Substitutions in a minibinder designed against Alicyclobacillus FMN reductase

The starting design is a 92-residue minibinder that rests its first and third helices against FMN reductase from Alicyclobacillus.

Target sequence: MTSVALVQGSPSKRSKTAAVMGVVEQMLESAGLRTKRVDVRSMPFDALASADLANFEIQSAVSAVVSSDAVVIATPVYKVAYTGLLKTFLDLLPQDALHDTTVLPIATGGSFGHLLAIDYALKPVLTALGARTFVSSVYLLDQAIHVDQTSVQMDEADRQRLVASVEELVRAVVRRQTAVV

Starting design: SPQDNLSEELQAQLRRVLYNMAKDTAEDAGEDLGEYDEDDPEDQEAFINELLRRLKEKDPIRARKLARFVRRLVKNFPKQEFFRRILDNYEQ

Modelled complex:
């Protein structure tokens, strides 16, 4: 049995990034994986901003990331990078938090000019946290994501890229489990 | 650590975080450790120690991940003997 932490870094109440993470969550659960949602927006921001390591919600979120076989990290692109909100959480992770962890980075943004945010802003931080295994990252244009009360719709090419990366994640963690046996 | 003067409530909350992580880890590893009183610190410690003992042989990656979190708790809260005892037992 395999677990995946789903770290969502959008500060927005109506986030397309969070909606995409919901699609990822359903795909992982349909594949038989346990998911642990980490919604940074929902954490007490005064505790995040002050690095209050005794805070129960912060330590619970940190433990979910550290204990998982894989982590999906999703962020809207802000200023050619991840959000400041996401960084307040990432700053509280131990240095080796992502060691032995397969990572799927996801970003959403307004233009193709932002697709480099994953490679040049987000991945360096994740590598500093010990990540060494990345599956193919996914970048989605905001205007290509359509959210209603019951569904998230995206064009077929974007959907296929998202599915392919999630399947890569599943195969990587399932292979790890069988290799140990 | 300047954070080591914790109220008894905060101490219990941190023990609960570690215990909850261990329960999730046991479920993920397919380990059924039986009946433990989740509100009793001695039972929490016994559960975590037995889980780590099993995982060192059967699932060393999960053992290292759980131990890594314990090591961080010891570093951040060095006066909390509960975490120190678990780490010492694991490293024996």
């Amino acid at each position: 049995m395999t677990s995946v932490a789903l770290v969502q870094g959008s500060p927005s109440k109506r986030s397309k990034t969070a909606a995409v993470m919901g699609v990822v969550e359903q795909m992982l659960e349909s594949a038989g994986l346990r998911t642990k949602r980490v919604d940074v927006r929902s954490m007490p921001f005064d505790a995040l901003a002050s690095a209050d390591l005794a805070n129960f919600e912060i330590q619970s979120a940190v433990s979910a990331v550290v204990s998982s076989d894989a982590v999906v990290i999703a962020t809207p692109v802000y200023k050619v990078a991840y959000t400041g909100l996401l960084k307040t959480f990432l700053d509280l992770l131990p240095q080796d938090a992502l060691h032995d962890t397969t990572v799927l980075p996801i970003a959403t943004g307004g233009s193709f000019g932002h697709l480099l945010a994953i490679d040049y802003a987000l991945k360096p931080v994740l590598t500093a946290l010990g990540a060494r295994t990345f599956v193919s990252s996914v970048y989605l244009l905001d205007q290509a994501i359509h959210v209603d009360q019951t569904s998230v719709q995206m064009d077929e090419a974007d959907r296929q890229r998202l599915v392919a990366s999630v399947e890569e994640l599943v195969r990587a963690v399932v292979r790890r489990q069988t290799a140990v046996v | 650590s300047p954070q080591d003067n914790l109220s008894e409530e905060l101490q219990a909350q941190l023990r609960r975080v570690l215990y909850n992580m261990a329960k999730d880890t046991a479920e993920d590893a397919g380990e059924d450790l039986g009946e433990y009183d989740e509100d009793d610190p001695e039972d929490q410690e016994a559960f975590i120690n037995e889980l780590l003992r099993r995982l060192k042989e059967k699932d060393p990656i999960r053992a290292r991940k759980l131990a890594r979190f314990v090591r961080r708790l010891v570093k951040n809260f060095p006066k909390q003997e509960f975490f120190r005892r678990i780490l010492d037992n694991y490293e024996q």

All structures and effects on binding described here are computed, not measured. Binder helix 1 runs from target Phe56, past Ser63 and Val66, to the basic strand residues Arg34 and Lys36. Helix 3 presents basic side chains to target Asp69, Asp96 and Asp100, and also covers Val62 and Pro94. Each round modifies the parent, meaning the best design so far.

Round 1. T25S/R62V changes binder Thr25, which grazes target Ser67, and binder Arg62, which forms a salt bridge with target Asp69 and hydrogen bonds with Gln177 and the Met1 backbone. The pair is predicted to be strongly unfavorable for binding. No reliable pose emerges. Valine cannot reproduce the arginine's polar contacts, a likely cost, although T25S may contribute.

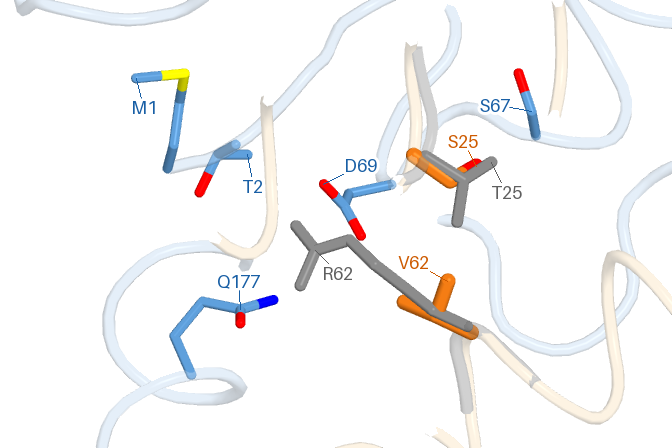
T25S/R62V laid onto the parent's pose, with old side chains gray, new ones orange and target residues, including Met1, Ser67, Asp69 and Gln177, blue. These views use one predicted model apiece and draw its polar contacts as dashes; the text goes by what most predictions agree on, which may be fewer bonds.

Round 2. D28M replaces a helix 1 aspartate that hydrogen-bonds to target Ser3 and pairs with Arg34 and Lys36. The variant is predicted to be a weaker binder than the parent. Its placement is uncertain, but methionine apparently offers too little in exchange for those polar contacts.

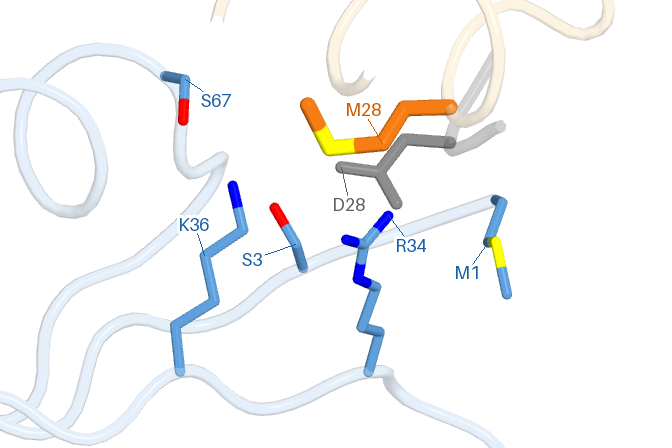
D28M beside target Met1, Ser3, Arg34 and Lys36.

Round 3. L10V/D24Y alters two helix 1 residues in marginal contact with target Ala54 and Lys36, respectively. Relative to the parent, the variant is expected to bind worse. It has no dependable pose, and such slight original contacts do not explain the loss.

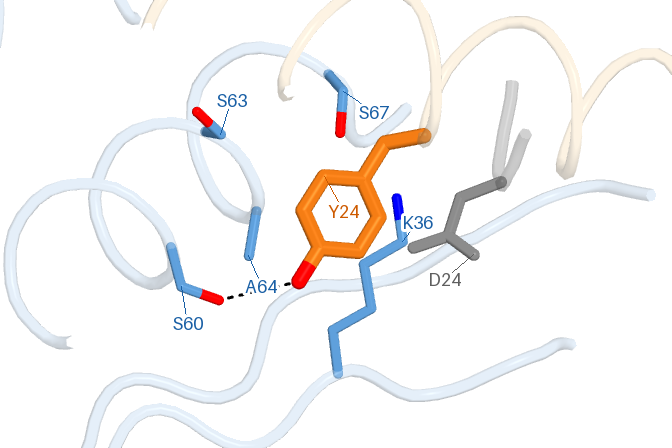
D24Y near target Lys36, Ser60, Ser63 and Ser67.

Round 4. Q13F puts an aromatic ring where binder Gln13 lies against target Phe56. The computed verdict is that it greatly destabilizes binding. The complex cannot be modelled with confidence; the rigid ring may fit poorly where the slimmer, polar glutamine sits.

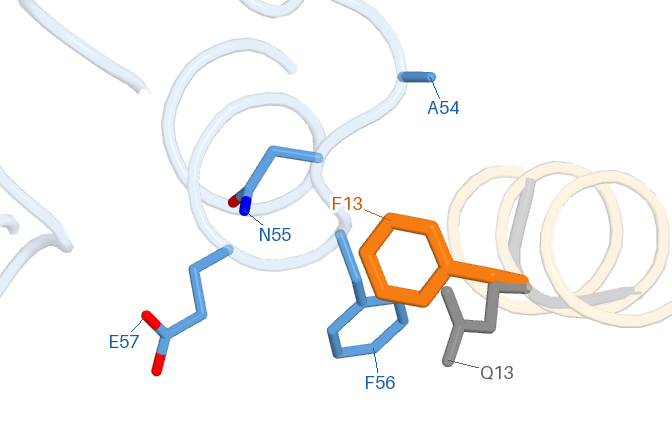
Q13F laid onto the parent's pose, by target Ala54, Asn55, Phe56 and Glu57.

Round 5. V17K introduces a charge at binder Val17, which nestles against target Phe56 and Gln59. Predicted affinity turns out much lower. No trustworthy pose results, plausibly because a long, charged side chain suits this compact contact poorly.

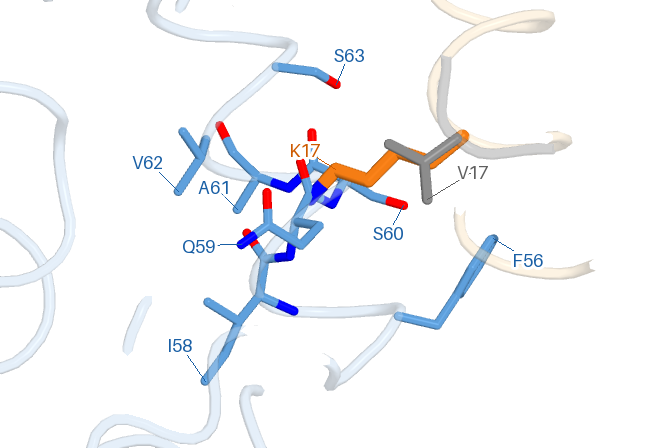
V17K laid onto the parent's pose, among target Phe56, Gln59, Ser60 and Ser63.

Round 6. Q3S/V17I/D24E shortens binder Gln3, which skims target Ala51 and Leu53, and enlarges binder Val17 and Asp24, near target Phe56 and Lys36, respectively. It yields a binder expected to grip the target less firmly than the parent. The pose is unresolved. Isoleucine may crowd the valine's site, but its effect is not isolated.

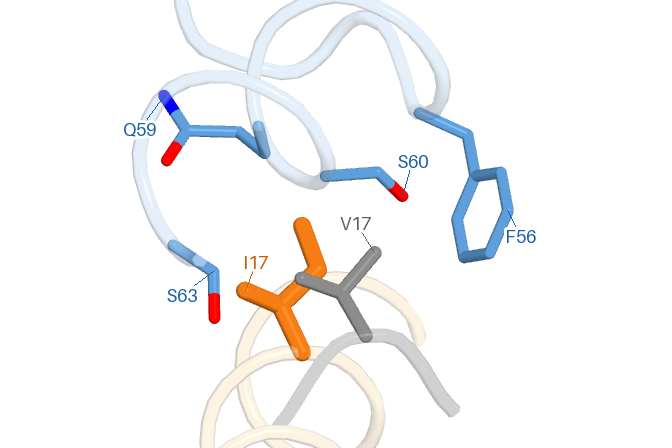
V17I with target Phe56, Gln59, Ser60 and Ser63.

Round 7. L10E/V17M/F69Y changes binder Leu10, at the edge of target Ala54; binder Val17, against target Phe56 and Gln59; and binder Phe69, over target Val62 and Ser63. The combination is predicted to be highly unfavorable for binding. No convincing pose is found. Enlarging position 17 is a possible cause, consistent with rounds 5 and 6, though the three effects cannot be separated.

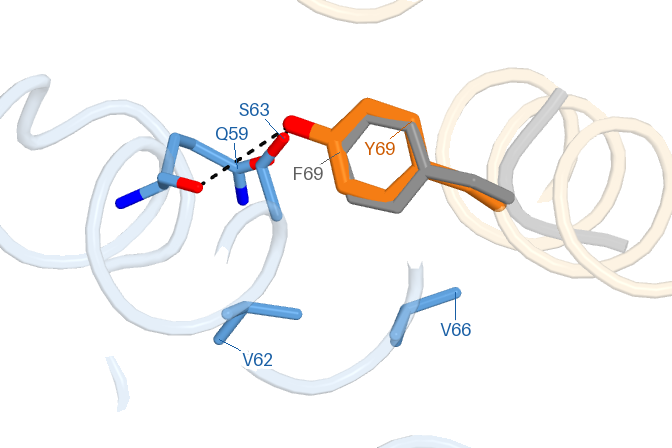
F69Y beside target Gln59, Val62, Ser63 and Val66.

Round 8. L10Q/R72K replaces binder Leu10, which brushes target Ala54, and binder Arg72, which leans on target Pro94. This variant is predicted to be a far stronger binder and becomes the parent. Binder Gln10 remains peripheral, whereas Lys72 meets both target Val62 and Pro94, and binder Asn76 now reaches target Leu53. The slimmer lysine may let helix 3 settle closer, although L10Q could share the credit.

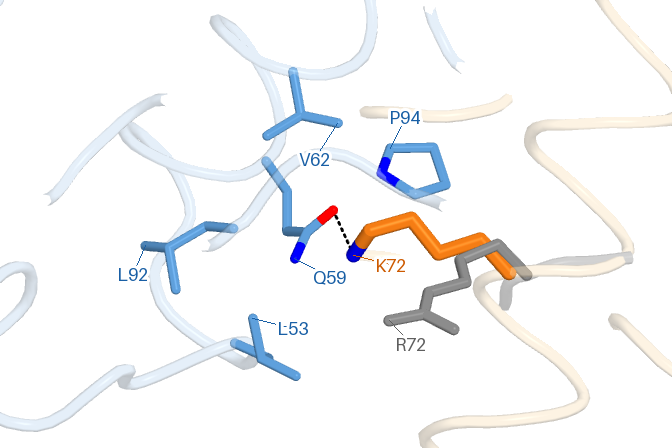
R72K among target Leu53, Val62, Leu92 and Pro94.

Round 9. Q13F is applied to the new parent, whose Gln13 still rests on target Phe56. Relative to that parent, it is expected to bind far worse. Again no pose is secure, suggesting that the difficulty lies with phenylalanine at this site in either background.

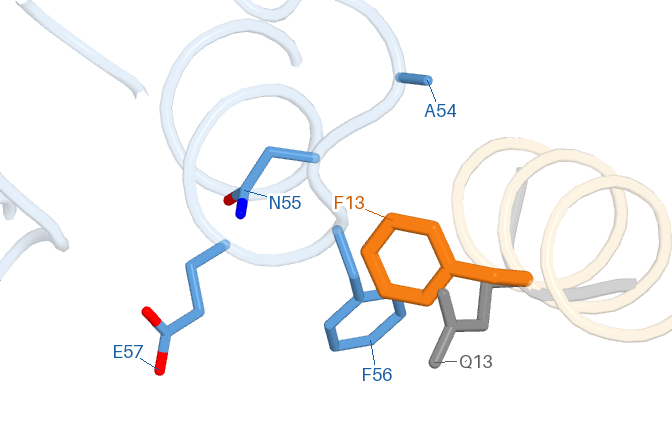
Q13F overlaid on the parent's pose, near target Ala54, Asn55, Phe56 and Glu57.

Round 10. D28E/N76V lengthens binder Asp28, now engaging target Met1, Ser3 and Arg34, and replaces binder Asn76, next to target Leu53. The computed verdict is strong destabilization of binding. The binder adopts a different pose, its Glu28 hydrogen-bonding to the target Met1 backbone and its Val76 touching target Pro94 and Asp96. Either substitution might disturb the original seating.

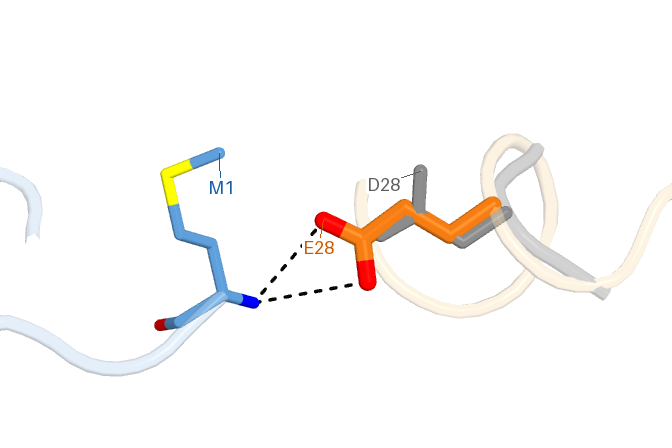
D28E by target Met1, with the parent laid onto the variant's pose.

Round 11. Q13K/D24R/F77Y alters binder Gln13, on target Phe56; binder Asp24, now salt-bridged to target Arg34; and binder Phe77, on target Leu53 and Ala54. Modelled affinity turns out far lower. No reliable placement is obtained. Repulsion between binder Arg24 and the target's basic patch is one plausible contributor.

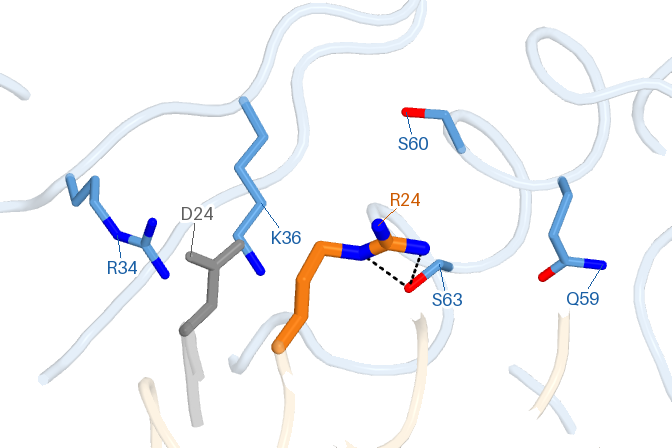
D24R near target Arg34, Lys36, Ser60 and Ser63.

Round 12. K65L/N76V replaces binder Lys65, which hydrogen-bonds to target Thr101 and the backbones of Val66, Ser68 and His99, and binder Asn76, beside target Leu53. It yields a binder predicted to grip much less firmly. Its pose is uncertain. Leucine lacks the amino group for those bonds, though N76V, shared with round 10, may also matter.

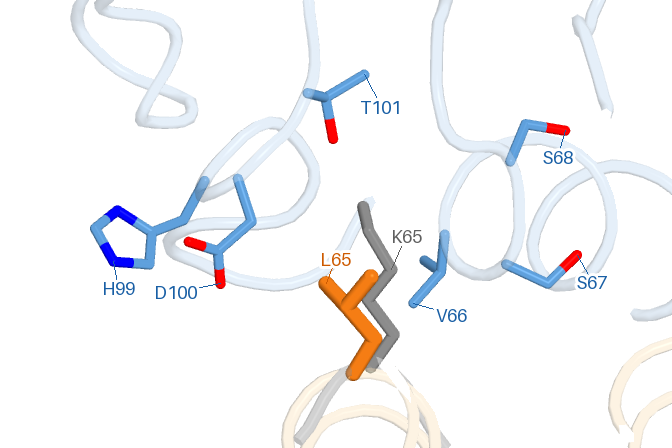
K65L laid onto the parent's pose, among target Val66, Ser68, His99, Asp100 and Thr101.

Round 13. F69Y adds a hydroxyl to the helix 3 ring covering target Val62 and Ser63. It is predicted to be favorable for binding and is carried forward. Binder Tyr69 keeps both contacts and hydrogen-bonds to target Gln59. That bond apparently outweighs binder Lys72 losing target Val62 and binder Asp28 approaching the like-charged target Asp69. The loss in round 7 therefore probably reflects the accompanying substitutions or the earlier parent.

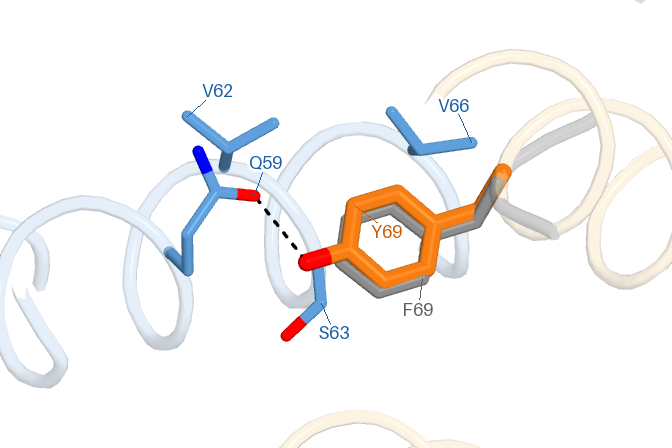
F69Y with target Gln59, Val62, Ser63 and Val66.

Round 14. R62Q/Y69Q places glutamine at binder Arg62, which engages target Met1 and Asp69, and at binder Tyr69, which contacts target Gln59, Val62 and Ser63. The variant is predicted to be a much weaker binder than the parent. It cannot be placed reliably; losing the salt bridge, the aromatic surface or both is the likely reason.

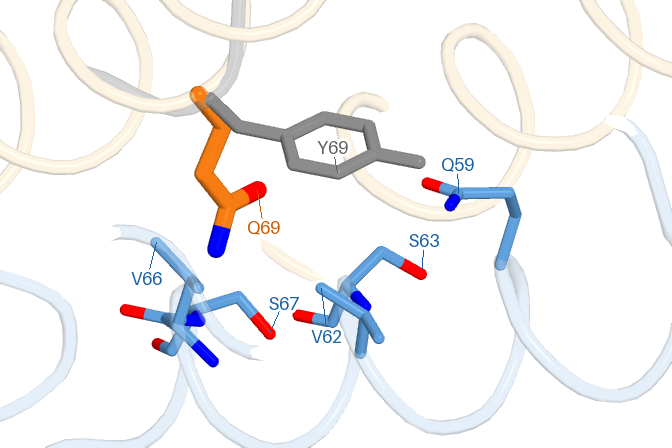
Y69Q laid onto the parent's pose, by target Gln59, Val62, Ser63 and Val66.

Round 15. Q3N/D28L/K72F changes binder Gln3, hydrogen-bonded to the target Ala51 backbone; binder Asp28, engaging target Met1, Ser3 and Arg34 close to Asp69; and binder Lys72, on target Pro94. Relative to the parent, it is expected to bind far better, and it is retained. Binder Asn3 only grazes target Asp52, while binder Phe72 covers target Pro94. Binder Leu28 keeps the backbone hydrogen bond to target Met1 and fits against Met1, Ser3 and Arg34. Binder Asp24 gains a salt bridge to target Lys36, and binder Lys65 a hydrogen bond to the target Asp100 backbone. Relief of charge repulsion and aromatic contact with proline may both help, but neither is isolated. Given D28M, hydrophobicity alone seems insufficient at position 28.

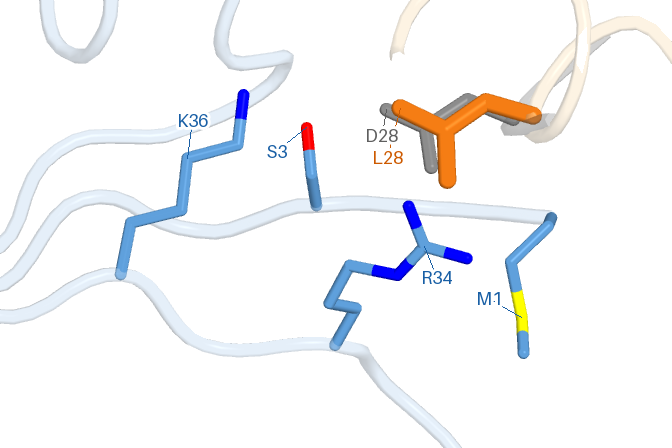
D28L beside target Met1, Ser3, Arg34 and Lys36.

The best design of the series is the round 15 variant. It carries Q3N/L10Q/D28L/F69Y/R72F relative to the start, has a confidently modelled interface and is predicted to bind far better than the starting design.

Final design: SPNDNLSEEQQAQLRRVLYNMAKDTAELAGEDLGEYDEDDPEDQEAFINELLRRLKEKDPIRARKLARYVRFLVKNFPKQEFFRRILDNYEQ

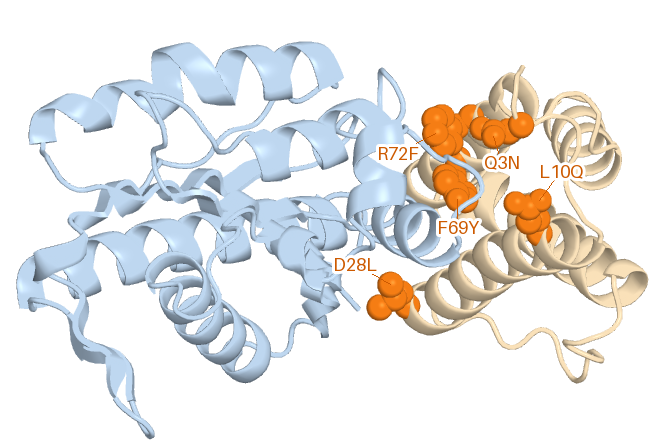
The final complex, with the target pale blue, the binder pale orange and side chains that differ from the start as orange spheres.

On binder helix 3, the predictions favor basic residues beside an aromatic patch. Binder Arg62, Arg64 and Arg68 pair with the target's Asp69, Asp96 and Asp100, while binder Lys65 hydrogen-bonds to the target backbone. Tyrosine at binder position 69, which combines ring contact with a bond to target Gln59, is the only gain shown by a single substitution. Binder Phe72 covers target Pro94, and binder Asn76 and Phe77 meet target Leu53.

On helix 1, the predictions favor binder Gln13 and a compact Val17 against target Phe56, with the unvaried binder Met21 over target Ser63, Val66 and Ser67. Acidic binder residues 24 and 27 complement the target's Arg34 and Lys36 patch, and leucine suits position 28 alongside its companion substitutions. The predictions argue against phenylalanine at binder position 13, lysine at 17 and methionine at 28. Less directly, from combined substitutions, they disfavor other larger residues at 17, arginine or tyrosine at 24, valine at 76, and removal of the charge at 62 or 65 or of the ring at 69.